# A helical minibinder against a Vibrio metallohydrolase

The target is a D-Ala-D-Ala carboxypeptidase family metallohydrolase from Vibrio, or one domain of it: MEYPENISRRELLRSSKADELGLLNVPVSREHEVHLRNTAWWLQGLRNKLKEKFDREFQIIVSSGYRTPALNTAIKGSRTSSHMKGLAADFRVPGLTVAQVVQFIIEEANGYDQVINEYDSWVHIGLPRKQALKATRLNGKTKYELL

The starting design is a 94-residue minibinder: MEDDDLFDLFFKAVEQYNLAAIAAFDLFDEDGDPKAAKEFIKELNKTLAKWEKFVEKYSKKGIKDEEDKFYLKQFKKLVKAFKKFIENLMKKLQ

Co-folded model of the target and the binder:
Amino acid sequence: MEYPENISRRELLRSSKADELGLLNVPVSREHEVHLRNTAWWLQGLRNKLKEKFDREFQIIVSSGYRTPALNTAIKGSRTSSHMKGLAADFRVPGLTVAQVVQFIIEEANGYDQVINEYDSWVHIGLPRKQALKATRLNGKTKYELL
Amino acid sequence: MEDDDLFDLFFKAVEQYNLAAIAAFDLFDEDGDPKAAKEFIKELNKTLAKWEKFVEKYSKKGIKDEEDKFYLKQFKKLVKAFKKFIENLMKKLQ
């Protein structure tokens, strides 16, 4: 699966805090890689919807995308943080307020679990887990494979 | 033949790298035990040697799958970063 034109894997993995701590901020499973790519496509879709609505280009500036478990622990993040699963991004849109972006998402976007106006300072988006699985029976037990 | 999954090796290596980085904060702090720090570096060099062998093995296989190529490239970057990490820790003991 490819990343979209305007939201890269690199920018979703970028963390000045990880750099300060000497940590690698990279996905730790194939499931997290899939989630991160889906988050990139969701953000690209938002960018496209903003362009359609306002007839101009907007940049999406991601301040936090993926947090490897070590990074999340180091910043005292929630043990259940969607960032650790590649299902979240914190971002802003230059030229729009956080309230405006959150309201636009409520009105015009789909396919998210949660959107938060964080202190009028950034937008947090949380995405649903999406899985395609094949169940098979192995020695009387169910085995699941990602498709 | 018993081939390790390149993806599993890489993901495990990322976790091991980060655990080592966190552990180093305590071991190489002002209050750290120099004997424990030296033993830690010895273990890191063993891990580095093991990862270098994995990377060499997969580099010689002539990998053609694009996903495998991507993770091999990432693993090479991880090994390079880990070597630098160890070098920096060794400087702190001097």

The site centers on a target loop running from Gly22 to Ser29, which offers the nonpolar side chains of Leu23, Leu24, Val26, Pro27 and Val28. The target's Leu21, Thr68 and Ala70 lie toward one end, and its charged Arg9, Arg30 and Glu33 toward the other. The binder lays helix 1 along this loop, with support from helix 3.

All structures and outcomes here come from computation, and none from experiment. Each trial mutates the running best, initially the starting design, and is compared with it.

## Around the target's Leu21 and Leu24

Trial 1 makes Ala21Lys and Phe25Leu in helix 1. The binder's Ala21 grazes the target's Gly22 and Leu23, while Phe25 rests on the target's Leu21. The pair is predicted to be damaging and is dropped. The lysine reaches Gly22, but the new leucine only brushes Leu21, and the binder's Asn18 loses its packing against the target's Leu24. These losses may outweigh the gain, though neither mutation can be blamed alone.

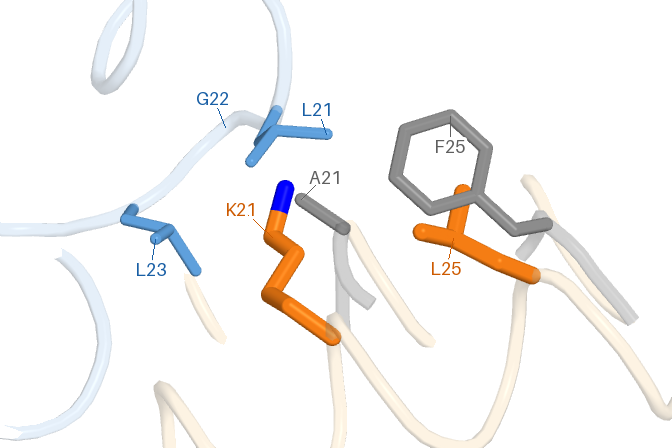
Ala21Lys and Phe25Leu beside the target's Leu21, Gly22 and Leu23, with old side chains gray, new ones orange and target residues blue. Dashes in these pictures mark polar contacts in a single prediction; the discussion ignores those that don't recur across predictions.

Trial 2 makes Leu78Phe in helix 3, where the leucine sits against the target's Leu24. This is predicted to be severely damaging. The binder can no longer be placed reliably, so there are no new contacts to inspect. A rigid ring may be too bulky for a space that suits leucine.

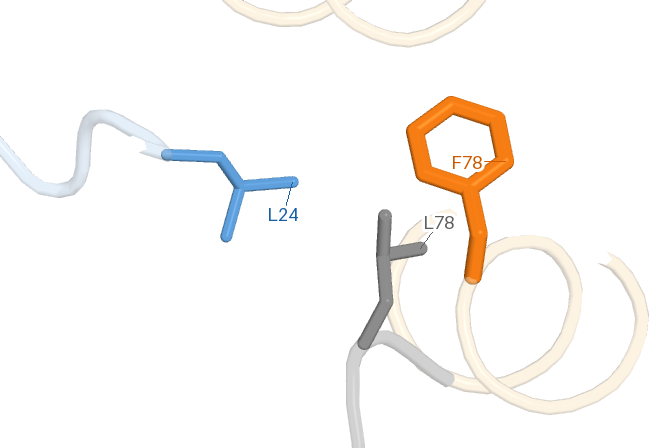
Leu78Phe next to the target's Leu24.

Trial 3 combines Tyr17Leu and Leu78Lys, changing two binder residues that both touch the target's Leu24. The prediction is again one of severe damage, with no dependable model of the complex. Burying a charge against leucine would plausibly be costly, but the loss of the ring at position 17 could also matter.

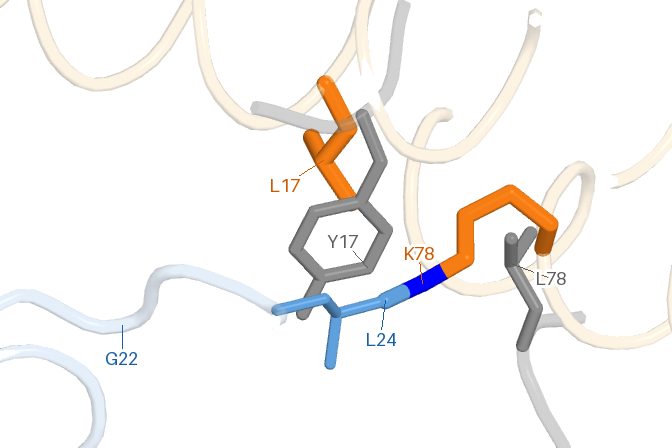
Tyr17Leu and Leu78Lys with the target's Gly22 and Leu24.

Trial 4 tests Asn18Met. The binder's asparagine fits against the target's Leu23, Leu24 and Ala70 and hydrogen-bonds to the backbone of Leu24. Methionine is predicted to be highly damaging and leaves the binding mode uncertain. Its side chain cannot replace that hydrogen bond, which is a likely reason: even a greasy loop has backbone groups that need polar partners.

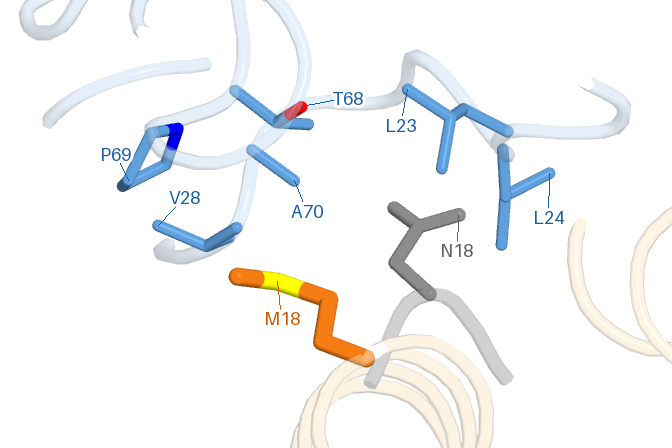
Asn18Met among the target's Leu23, Leu24, Thr68 and Ala70.

## Helix 1 along the central loop

Trial 5 pairs Phe11Trp with Ala21Asp. The binder's Phe11 spans the target's Pro27, Val28, Ser29 and Arg30, and Ala21 lightly touches its Gly22 and Leu23. Together the mutations are predicted to be severely damaging, and no trustworthy arrangement emerges. Tryptophan might overfill its place on the loop, or aspartate might lose water without gaining a partner.

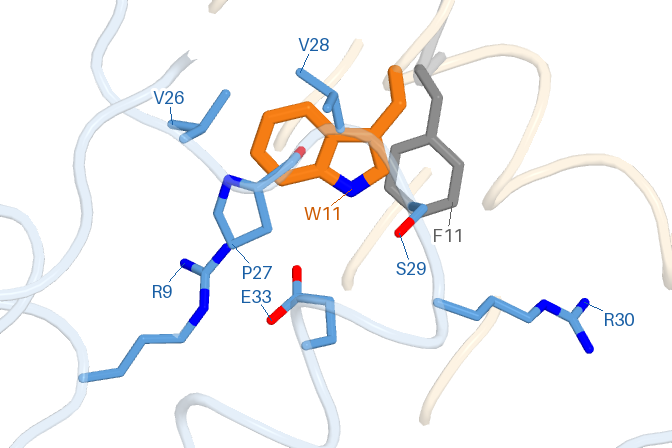
Phe11Trp, with the variant laid onto the earlier design's pose, beside the target's Pro27, Val28, Ser29 and Arg30.

Trial 6 makes Glu15Ile and Ile22Leu. The binder's Glu15 lies against the target's Val28, and its Ile22 against the target's Ala70. This combination is predicted to be advantageous and becomes the running best. Ile15 keeps the Val28 contact, while Leu22 reaches the target's Leu23 as well as Ala70. A nonpolar partner probably suits valine better than a carboxylate, and leucine's different branching may improve the fit, but the two contributions cannot be separated.

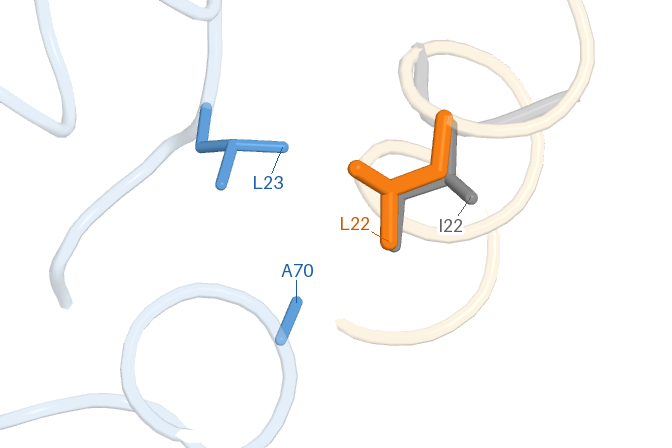
Ile22Leu with the target's Leu23 and Ala70.

Trial 7 introduces Val14Met where the binder meets the target's Val26. The mutation is predicted to be tolerated, with essentially no net change, and is not carried forward. Methionine touches the target's Leu24, Val26 and Val28, and the binder shifts. Its Phe10 now meets Val26, its Tyr17 hydrogen-bonds to the target's Gly22 backbone, and its Asn18 to the target's Thr68. In exchange, Ile15 leaves Val28, and Asn18 loses both the target's Leu23 and its bond to the Leu24 backbone. Gains and losses appear to cancel.

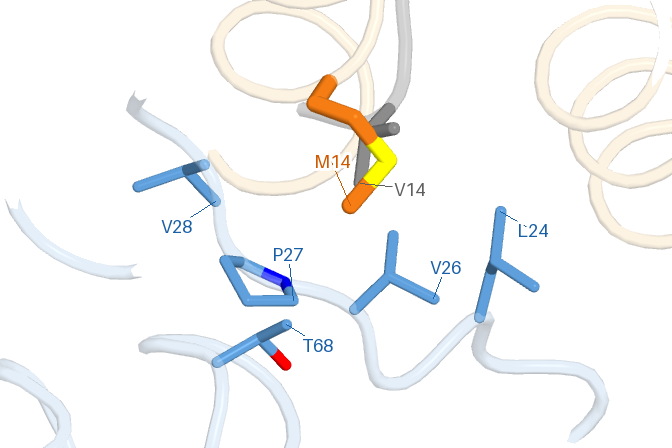
Val14Met near the target's Leu24, Val26 and Val28.

Trial 8 couples Val14Tyr with Phe70Met, replacing the binder's contacts with the target's Val26 and Arg9, respectively. The result is predicted to be very damaging, and the binder's position becomes unclear. Tyrosine may crowd the loop, and methionine lacks the flat face that phenylalanine can offer an arginine.

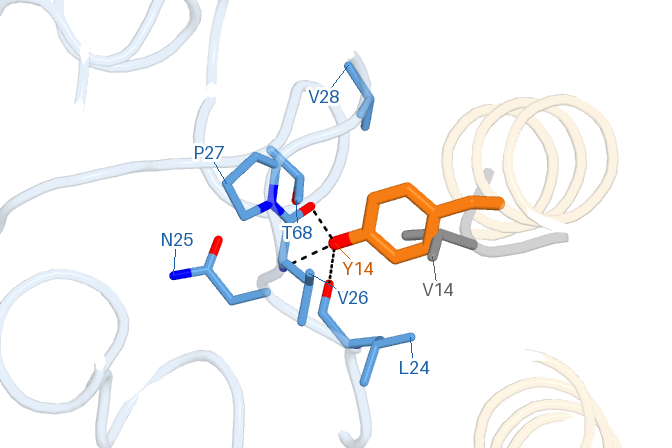
Val14Tyr beside the target's loop from Leu24 to Val28.

## The flanks of the site and the loop between them

Trial 9 makes Phe7Tyr and Tyr71Trp. The binder's Phe7 leans on the target's Arg30, while Tyr71 both touches and hydrogen-bonds to the target's Glu33. These mutations are predicted to be severely damaging. Tyr7 retains Arg30, but Trp71 hardly reaches Glu33, and the binder's Phe70 parts from the target's Arg9. A loosened helix 3 is a plausible explanation, although Tyr7 may contribute.

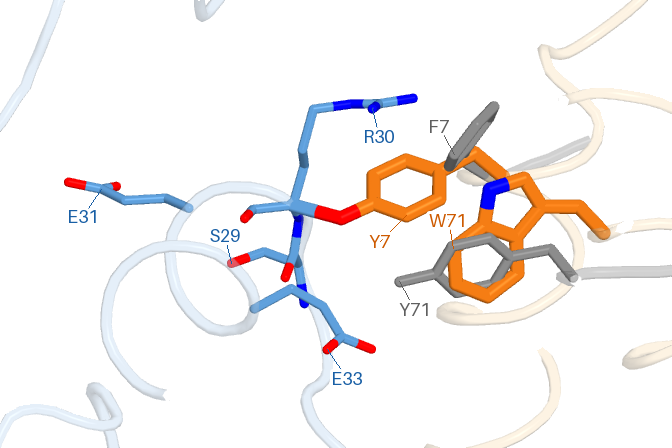
Phe7Tyr and Tyr71Trp with the target's Arg30 and Glu33.

Trial 10 brings together Asn18Glu and Glu67Gln. The binder's Asn18 holds the target's Leu24 backbone and touches Leu23 and Ala70, while Glu67 in helix 3 forms a salt bridge with the target's Arg30. The change is predicted to be damaging. The salt bridge disappears and the binder shifts, with Glu18 contacting the target's Pro69 and Ala70 and hydrogen-bonding to Thr68 and the Ala70 backbone. Other contacts form too, but the binder's Leu22, Phe25 and Phe70 lose the target's Leu23, Leu21 and Arg9, respectively. The new hydrogen bonds apparently do not repay the rearrangement.

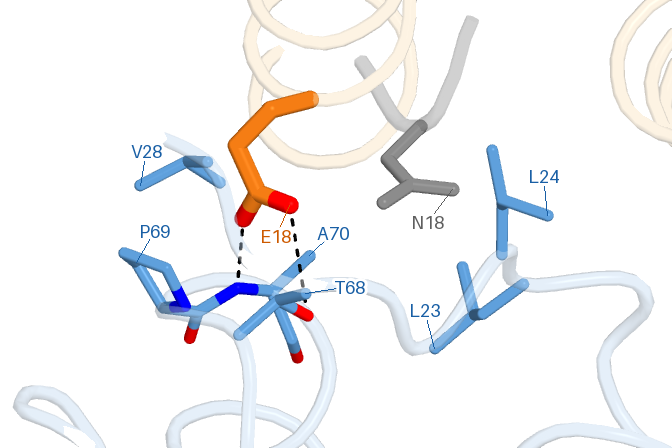
Asn18Glu among the target's Leu24, Thr68, Pro69 and Ala70.

Trial 11 tests Leu22Ala with Phe70Asn. The binder's leucine covers the target's Leu23 and Ala70, and its phenylalanine lies against the target's Arg9. Predicted to be highly damaging, the pair yields no reliable placement. Both replacements are smaller, so the binder may lose packing at both ends of the site.

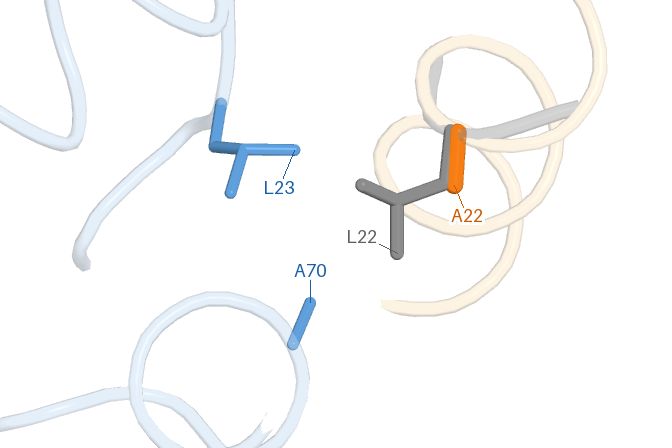
Leu22Ala, with the variant laid onto the earlier design's pose, near the target's Leu23 and Ala70.

Trial 12 makes Phe7Asn and Val14Trp, at binder positions that touch the target's Arg30 and Val26, respectively. This is predicted to be damaging. Asn7 finds no lasting partner, while Trp14 contacts the target's Leu24, Val26 and Val28 and hydrogen-bonds to the Leu24 backbone. The whole binder sits differently, which suggests that the large ring is accommodated at the expense of the original fit, though the lost Arg30 contact may also count.

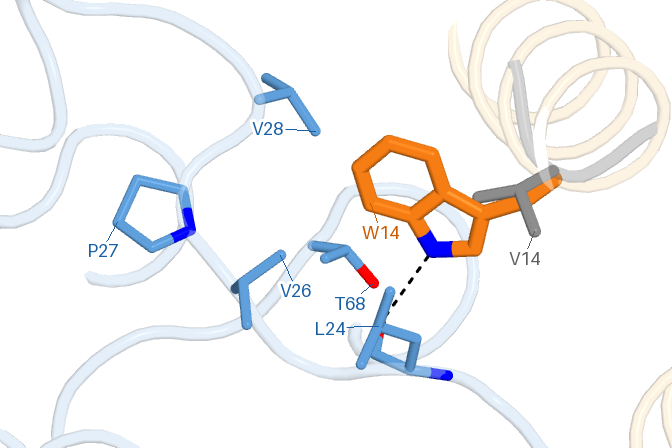
Val14Trp, with the old binder laid onto the new pose, beside the target's Leu24, Val26 and Val28.

Trial 13 combines Phe11Met and Ile15Thr. The binder's Phe11 covers the target from Pro27 to Arg30, and Ile15 joins it on Val28. The mutations are predicted to be severely damaging, and the complex cannot be modelled with confidence. Removing a broad ring and adding a hydroxyl probably erodes the nonpolar surface facing Val28.

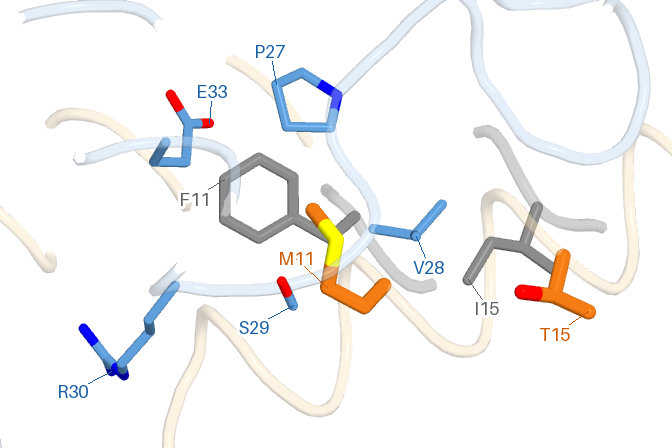
Phe11Met and Ile15Thr with the target's Pro27, Val28, Ser29 and Arg30.

## The target's Leu21 to Leu24 stretch

Trial 14 makes Tyr17Phe and Ala21Leu. The binder's tyrosine touches the target's Leu24, and its alanine skims the target's Leu21, Gly22 and Leu23. The pair is predicted to be very damaging, leaving no convincing binding mode. Leucine may be too large so close to the loop, or position 17 may need a polar group.

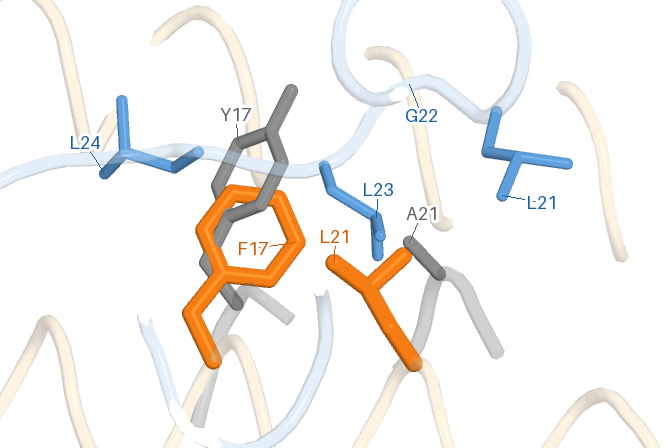
Ala21Leu and Tyr17Phe beside the target's Leu21, Gly22, Leu23 and Leu24.

Trial 15 changes that same partner of the target's Leu24 through Tyr17His alone. Histidine is predicted to be advantageous and joins the running best. It still rests on Leu24, so the contacts do not explain the gain. A smaller ring that retains some polarity may suit this spot.

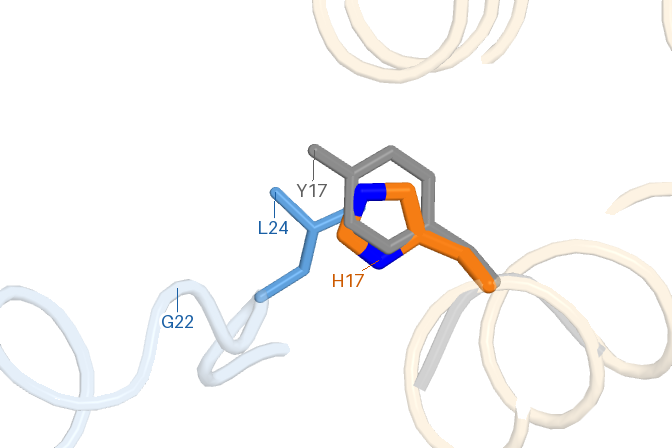
Tyr17His with the target's Gly22 and Leu24.

Trial 16 makes Phe25Asn, replacing the binder's ring on the target's Leu21. The mutation is predicted to be tolerated, leaving the design about level, and Phe25 stays. Asparagine makes no steady contact, which suggests that this peripheral packing contributes little.

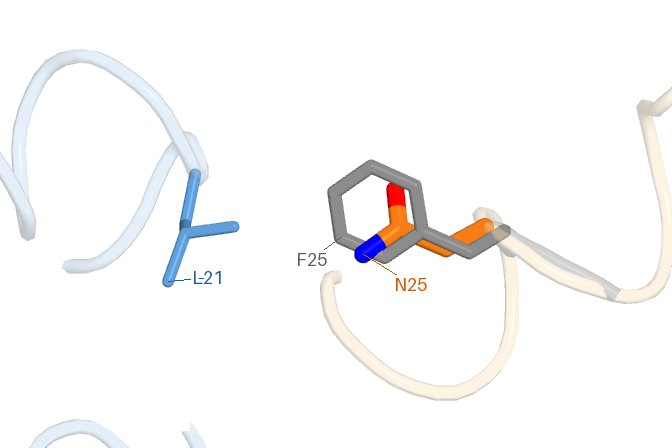
Phe25Asn near the target's Leu21.

## Around the target's Arg30

Trial 17 applies Glu67Ser to the binder residue that forms a salt bridge with the target's Arg30. This too is predicted to be tolerated, with no real difference, and the running best keeps Glu67. Serine has no stable contact with the target. The bridge may be worth little because water competes well for charged groups at an interface's edge.

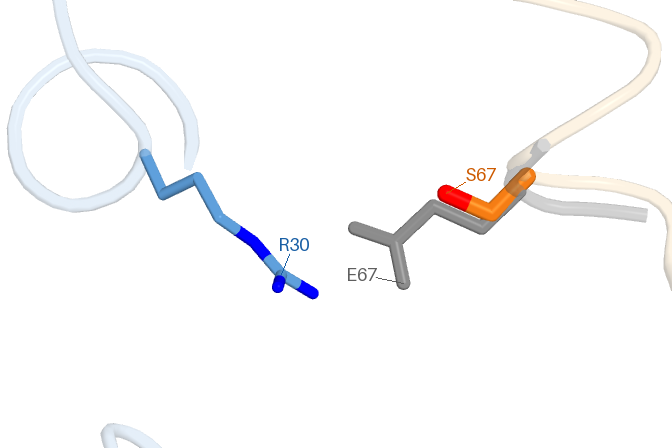
Glu67Ser near the target's Arg30.

Trial 18 makes Phe7Leu and Leu19Ala in helix 1. The binder's Phe7 lies against the target's Arg30, while Leu19 has no persistent target contact. The pair is predicted to be advantageous, and both are kept. Leu7 still meets Arg30, Ala19 remains out of steady contact, and the binder's Phe11 now also reaches the target's Glu33. A smaller residue at position 7 might let Phe11 settle closer, but an indirect effect of Ala19 cannot be excluded.

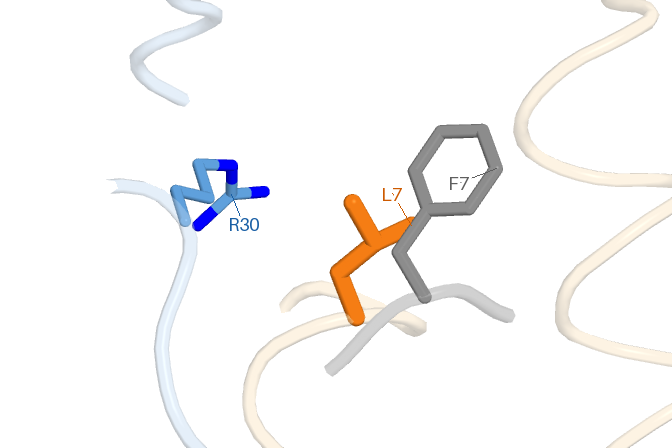
Phe7Leu beside the target's Arg30.

## The interface as a whole

The overall best design carries Phe7Leu, Glu15Ile, Tyr17His, Leu19Ala and Ile22Leu: MEDDDLLDLFFKAVIQHNAAALAAFDLFDEDGDPKAAKEFIKELNKTLAKWEKFVEKYSKKGIKDEEDKFYLKQFKKLVKAFKKFIENLMKKLQ

It is predicted to be far better than the starting design, and its interface is modelled with confidence. In that model the binder's Asp5 forms a salt bridge with the target's Arg30, and the binder's Phe70 and Tyr71 also touch the target's Met1.

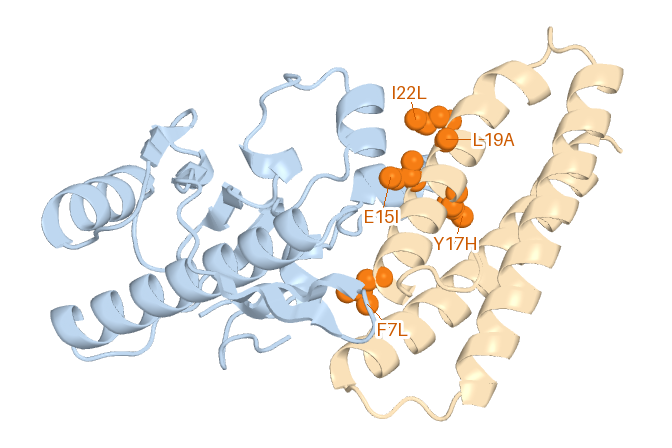
The whole final complex, with the target pale blue, the binder pale orange and side chains that differ from the start as orange spheres.

The predictions favor a binder that lines the target's loop with closely fitting nonpolar side chains: Phe11 across the target's Pro27 to Arg30, Val14 on its Val26, Ile15 on its Val28, and Leu22 on its Leu23 and Ala70. The clearest evidence, from single mutations, surrounds the target's Leu24. There the binder does best with histidine at 17, leucine at 78 and an asparagine at 18 that can hydrogen-bond to the backbone.

On the charged flank, paired mutations point less firmly to the binder's Leu7 against the target's Arg30, Phe70 against Arg9 and Tyr71 bonded to Glu33. The contacts of the binder's Phe25 and Glu67 each appear dispensable, and position 14 accepts methionine. The predictions argue against phenylalanine at 78 and methionine at 18. With the caution due to mutations tested only in pairs, they also discourage rings at 14, larger or charged replacements for Ala21, charges at 18 or 78, and tryptophan at 11 or 71.